Mutations in an antibody Fv designed against a bacterial cupin

The target is a bacterial Cupin 2 conserved barrel domain-containing protein.

Target sequence: MLETAFNLTQSEVKLVENVLNRDHIQINHMILNQGEALPEHYANSNVYMVVLKGNLNLTLEEETARDYTAGHLVEIPFNLKMNVRNISQPTLELMVIKAPHPDKYPGEQGKSV

Starting Fv, numbered sequentially along each chain: VH: QVQLVQSGAEVKKPGSSVKVSCKASGGSINKFIISWVRQAPGQGLEWMGWIIPRYGLKNYAQKFQGRVIITADESSNTAYMELNSLKSEDTAVYYCAKDLKEVKPYPSPNEITGFDIWGQGTMVTVSS VL: DIVLTQTPLSLPVSLGDQASISCRSSQSLVDPDANYQLHWYLQKPGQSPKLLIYKASDRASGVPDRFSGSGSGTDFTLKISRVEAEDLGVYFCSQSYDYKSITFGAGTKLELK

Predicted complex (target, then binder):
Amino acid sequence: MLETAFNLTQSEVKLVENVLNRDHIQINHMILNQGEALPEHYANSNVYMVVLKGNLNLTLEEETARDYTAGHLVEIPFNLKMNVRNISQPTLELMVIKAPHPDKYPGEQGKSV
Amino acid sequence: QVQLVQSGAEVKKPGSSVKVSCKASGGSINKFIISWVRQAPGQGLEWMGWIIPRYGLKNYAQKFQGRVIITADESSNTAYMELNSLKSEDTAVYYCAKDLKEVKPYPSPNEITGFDIWGQGTMVTVSS
Amino acid sequence: DIVLTQTPLSLPVSLGDQASISCRSSQSLVDPDANYQLHWYLQKPGQSPKLLIYKASDRASGVPDRFSGSGSGTDFTLKISRVEAEDLGVYFCSQSYDYKSITFGAGTKLELK
């Protein structure tokens, strides 16, 4: 077949799964139940979050948190500190795209250290 | 071969301070994330904090916030842990350890994985 | 703080036995890249801890293949397929999922019957 199709896992519990893993792009699928969050972290590539369901509560650096509902795409530049939370809805479902793959982000890529 | 060599054992009085050194060889300390972990006699492991010397980034376990100071000196390739206001319950072996992942050309504390190289440990005894 | 609960606390064995040690986390350890930030160490008497397994299942350099790690979410297992005398000591699990508050399990002592 010319195309490859990927199924997204259905889950009643917190989920972070890698759906697609290529040099030029990493695609993850995430489910956070109410009150759940990702750990605070720095974006390890250019990050694109697509809200499939629920309400994304997003804090970048020391800025005021913002909320994004289903249908939003949010672009987050490399190396911003981020806090991703589900505070208000039963389920938050995201597609999280990183381009390029974090292991291929320009810098120490391909160097022996 | 990367190695971490710590300063020798110390006996301290309650209320005093101790400063343990951790000298790296076989690589620059600026390429490392260095953690400090202690183990009281017959007890488990307790993380105290880490430093990323290249960026001067630090994080302390809440239990030690206000009592611990972790520093590094690039010119001597040495990390330090200072613990103030010592109590008898601070009697422990103190380890420095290097994270498996090397420091990237940007701050990235979410790359902390596991400690692959450990110092030999420094016994600190706090008694009157 | 993330609590790690190890079972059993003591595991008597004969040389050549298969051994299994459990580590249960108070919350999911999956990070934003779909890695499980759960690690295993062995501490032999009078020695510093030694890294065995990182990210739940990856063997550290020089670790024999009789050691294997598995698990996901909150439940993780370290297995030793054939215990040797050099494997005796205390095994600790550790999480770096919350890099601001790294924690260890209480330890499992692997000892001869």

All structures and binding outcomes described here are computational predictions, and none has been measured experimentally.

Trial 1 combines VH Y106→D and P107→Y with VL D33→F and A34→G. The calculation strongly disfavors it against the starting design. Originally, VL D33 hydrogen-bonds to target N44 and pairs with target K98, VL A34 touches target V16 and E17, and VH Y106 rests on target F78. Phenylalanine cannot replace the aspartate's polar interactions, but the variant is not reliably placed, so the cause remains uncertain.

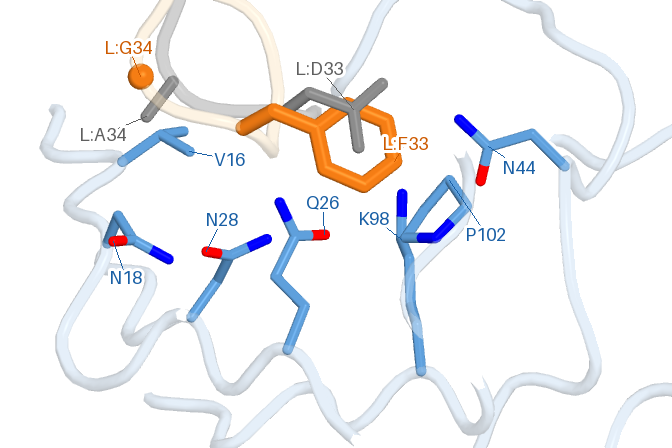
VL D33→F and A34→G laid onto the earlier pose near target V16, N44 and K98, with old side chains gray, new ones orange and target residues blue. The close-ups each come from a single predicted structure, whose polar contacts are dashed; only those that persist from model to model count as bonds in the text.

Trial 2 makes VH N110→D in CDR-H3, and the calculation favors it. Like asparagine, the aspartate touches target H41 and hydrogen-bonds to the backbone of target Y42, but it also lies against Y42. The similar shape probably preserves the fit, and a negative charge may suit the neighboring histidine. This design becomes the running best.

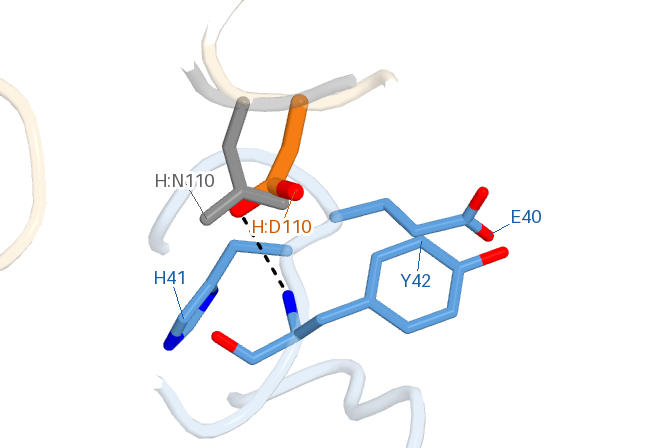
VH N110→D beside target E40, H41 and Y42.

Trial 3 joins the reversion VH D110→N to VL P32→Q, D33→Y and Y99→T, and is heavily disfavored. The Fv shifts: VL residue 33 leaves target N44 and K98 for H101, D103 and K104, and VL residue 99 loses its hydrogen bond to target E40. CDR-H3 also releases target Y42 and F78. The new contacts apparently compensate poorly, though no single mutation can be blamed.

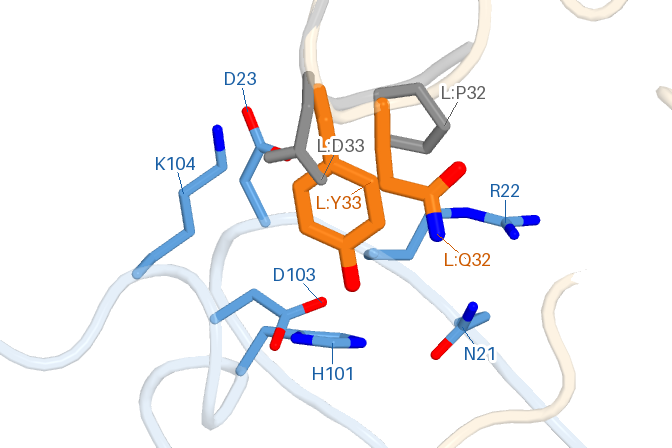
VL P32→Q and D33→Y near target R22, H101, D103 and K104, with the old binder laid onto the new pose.

In trial 4, VH P105→G with VL P32→Y is disfavored. The glycine gives up contact with target G107. In CDR-L1, the tyrosine keeps the backbone hydrogen bond to target N28, loses target P39 and reaches target M30, M49 and M82. These added hydrophobic contacts bring no net benefit to the pair.

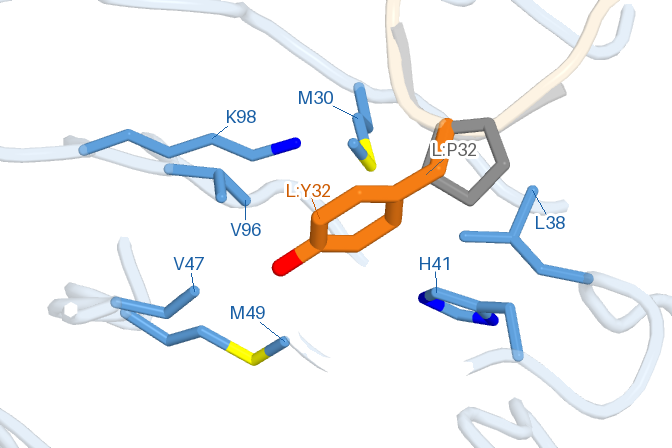
VL P32→Y among target M30, L38, H41 and M49.

Trial 5 pairs VH Y106→F with VL S28→L, which the calculation disfavors. Without its hydroxyl, the VH ring stays on target F78 but exchanges target G107 for N79. The leucine leans on target K14, which serine only grazed. Both mutations remove a polar group, yet the contacts do not clearly explain the decline.

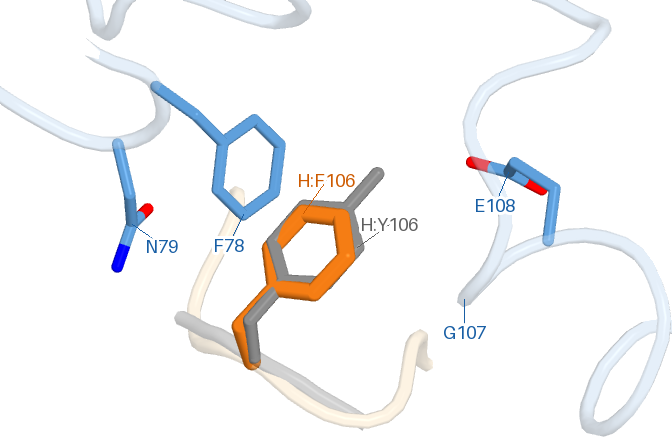
VH Y106→F with target F78, N79, G107 and E108.

Trial 6 introduces VH Y55→F, P105→G and D110→N with VL P32→Y, and comes out about level with the running best. VL Y32 now sits against target P39 and H41, and VL V30 gains target K14, while VH residue 110 loses target H41. The mutations of trial 4 are thus tolerated in this setting, perhaps because the tyrosine settles differently. None is kept.

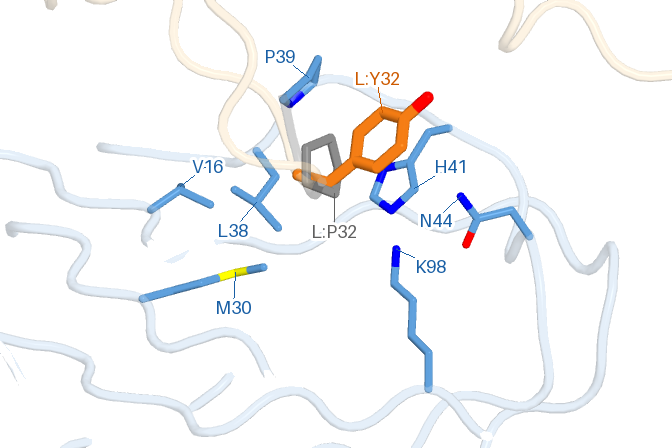
VL P32→Y near target L38, P39 and H41.

Trial 7 tests VH Y106→K with VL Y97→M, and the pair is disfavored. The lysine still reaches target F78, and the methionine still covers target P39, but the hydrogen bond from VL Y97 to target K14 disappears. That loss is a plausible cause, although the two effects cannot be separated.

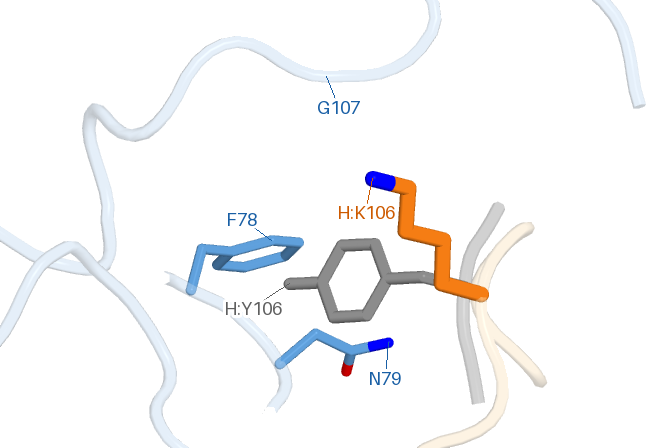
VH Y106→K with target F78, N79 and G107.

Trial 8 alters CDR-H2 through VH Y55→F and L57→K. The calculation favors the pair, and both are carried forward. Neither aromatic residue at VH 55 contacts the target consistently, and the lysine only brushes target Y42. Direct contacts explain little here, so the benefit may be indirect.

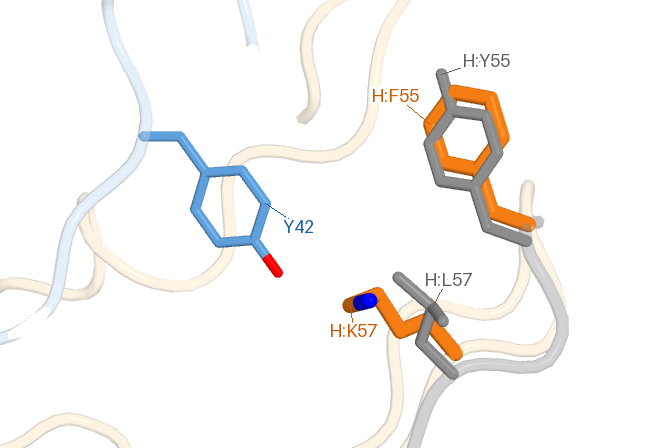
VH Y55→F and L57→K with target Y42.

Trial 9 makes the single CDR-L3 mutation VL Y97→R, which is strongly disfavored. Arginine retains contact with target P39 but loses the hydrogen bond to target K14, whose positive charge may repel it. Across the interface, VH D110 lets go of target H41 and Y42, while VH Y106 picks up target Y105 and P106. Together with trial 7, this suggests that the VL tyrosine helps position the whole Fv.

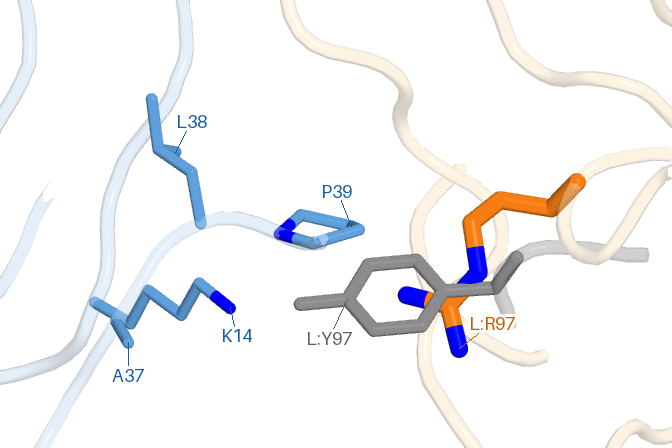
VL Y97→R beside target K14, A37, L38 and P39.

In trial 10, VL V30→I is neither favored nor disfavored. Both branched hydrophobic side chains rest against target V16, and the extra carbon finds no new partner. The running best keeps valine.

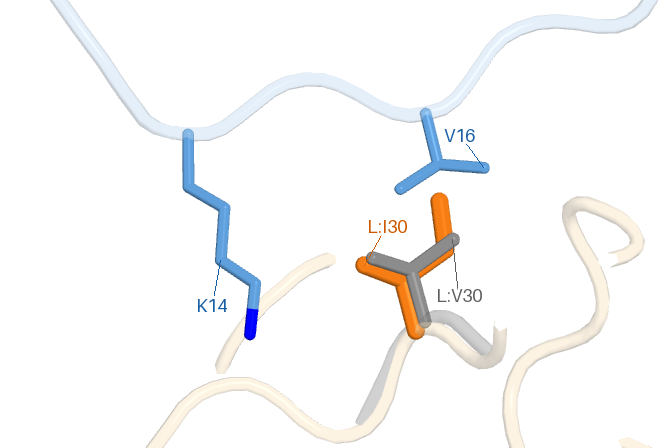
VL V30→I with target K14 and V16.

Trial 11 combines VH Y106→V and P107→L with VL V30→F and K100→N. It is disfavored by a wide margin, and no dependable binding arrangement emerges. Asparagine cannot maintain the salt bridge from VL K100 to target E40, phenylalanine may crowd target V16, and replacing proline may loosen CDR-H3. These possibilities cannot be told apart.

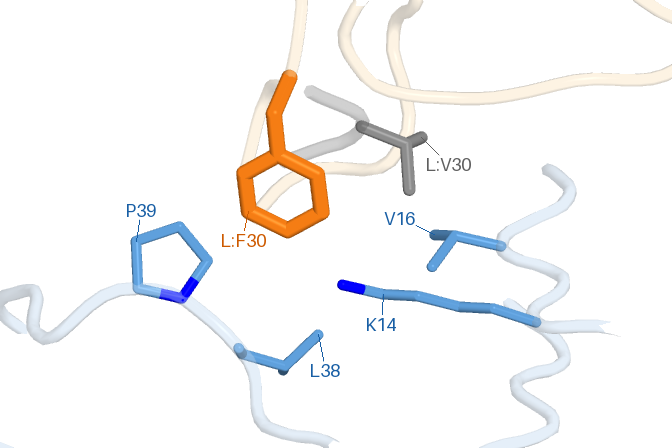
VL V30→F near target K14, V16, L38 and P39.

Trial 12, VH K101→N with P105→G, leaves the calculation essentially indifferent. VH residue 101 has no lasting target contact in either form, and VH residue 105 only skims the target around E108 before and after. Neither side chain appears important here, and the running best stands.

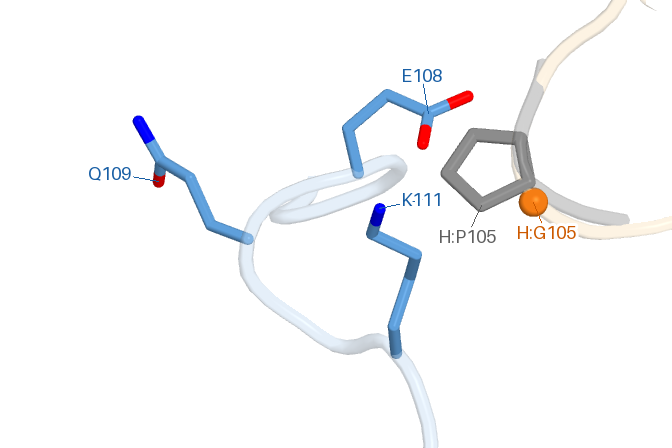
VH P105→G near target E108, Q109 and K111.

Trial 13 brings together VH P105→G and VL V30→I, P32→Y and Q37→R. The set is favored and becomes the running best. VL I30 spans target K14 as well as V16. VL Y32 keeps proline's contacts with target N28, P39 and H41 but not L38, and VL A34 loses target E17. VH G105 remains peripheral, and VL R37, the only previously untried mutation, has no stable target partner. The other three gave no gain in earlier settings, so the credit belongs to the combination.

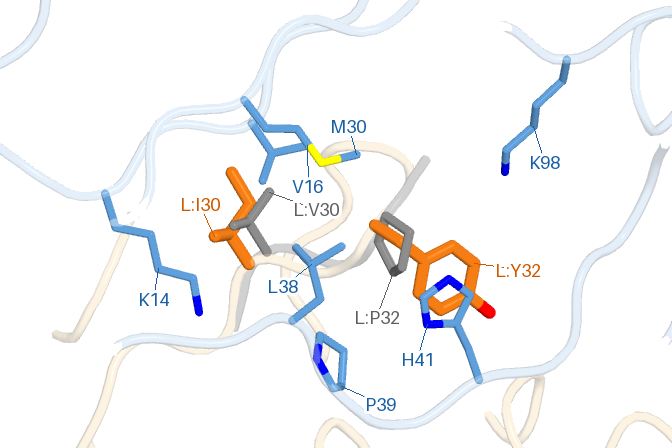
VL P32→Y and V30→I with target K14, V16, P39 and H41.

Trial 14 pairs VH P109→I with VL D31→E, and the calculation sharply disfavors it. Beforehand, the proline lies against target Y42 and the aspartate lightly touches target V16 and P39. The variant cannot be positioned with confidence. Either the loss of proline's rigidity or the longer acidic side chain could disturb the fit.

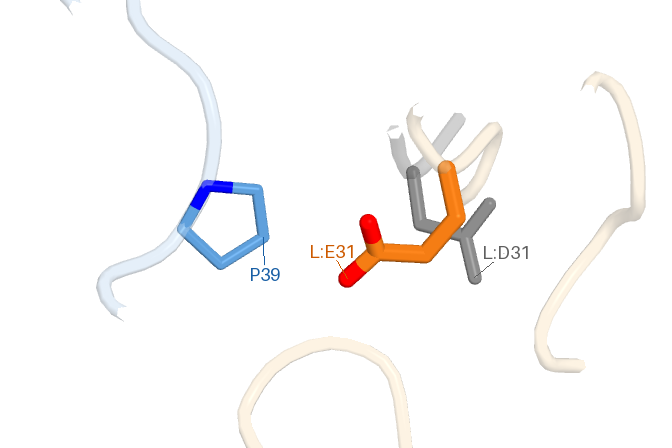
VL D31→E beside target P39.

Trial 15 makes VH G105→K and Y106→D with VL I30→A and A34→M, and is strongly disfavored. The lysine meets target E108 and the methionine reaches target E17 and N28. However, VH residue 106 abandons target F78 and N79, VL residue 30 loses target V16, and VL D33 no longer hydrogen-bonds to target N44. The new contacts seem to come at the expense of more useful ones.

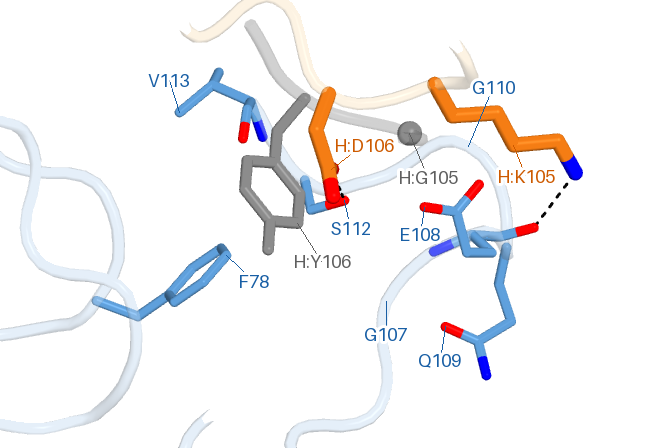
VH Y106→D and G105→K near target F78, G107 and E108.

Trial 16 tests VH Y106→S alone, and the calculation shows no clear preference. Serine still touches target F78, loses target N79, and hydrogen-bonds to target E108 through both backbone and side chain. VH K104 also gains contact with target K111. These interactions may offset the missing ring, but the mutation is not carried forward.

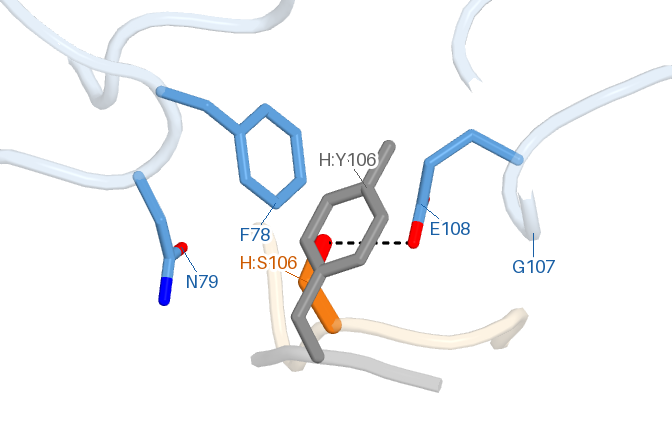
VH Y106→S with target F78, N79, G107 and E108.

The overall best design comes from trial 13. It carries VH Y55→F, L57→K, P105→G and N110→D with VL V30→I, P32→Y and Q37→R. The calculation strongly favors it over the start and predicts its interface with confidence.

Final Fv: VH: QVQLVQSGAEVKKPGSSVKVSCKASGGSINKFIISWVRQAPGQGLEWMGWIIPRFGKKNYAQKFQGRVIITADESSNTAYMELNSLKSEDTAVYYCAKDLKEVKGYPSPDEITGFDIWGQGTMVTVSS VL: DIVLTQTPLSLPVSLGDQASISCRSSQSLIDYDANYRLHWYLQKPGQSPKLLIYKASDRASGVPDRFSGSGSGTDFTLKISRVEAEDLGVYFCSQSYDYKSITFGAGTKLELK

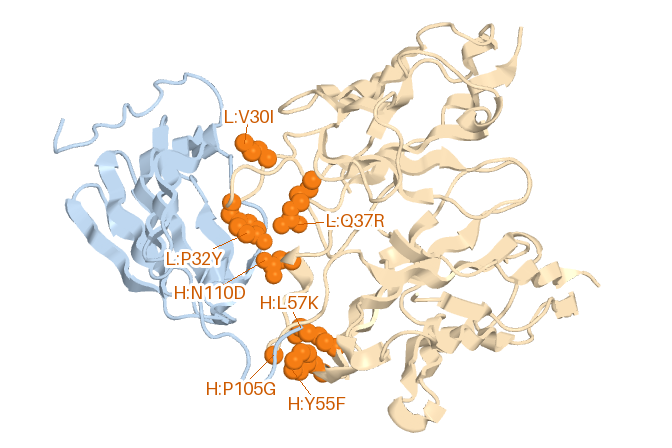
The whole final complex, with the target pale blue, the binder pale orange and side chains that differ from the start as orange spheres.

Against this target, the predictions favor an interface carried by CDR-L1, CDR-L3 and CDR-H3 around target residues P39 to Y42. Single mutations give the clearest preferences: aspartate over asparagine at VH 110, against target H41 and Y42, and tyrosine over arginine at VL 97. In the final model, that tyrosine covers target P39 and hydrogen-bonds to target K14 and the A37 backbone.

The favored design also matches charges, pairing VL D33 with target K98, VL K100 with target E40 and VH R54 with target E108, while VL Y99 hydrogen-bonds to target E40. Nonpolar contact comes from a branched aliphatic residue at VL 30 and alanine at VL 34 on target V16, proline or, in some settings, tyrosine at VL 32 on target P39 and H41, and proline at VH 109 on target Y42. Support for these rests mostly on modelled contacts and combined mutations. VH 105 accepts proline or glycine, and VH 106 accepts tyrosine or serine beside target F78.

The predictions argue against giving up the hydrogen-bonding tyrosine at VL 97. More tentatively, they disfavor aromatic residues at VL 33, aspartate at VH 106, replacement of the prolines at VH 107 and 109, and larger side chains that gain contacts while established polar interactions are lost.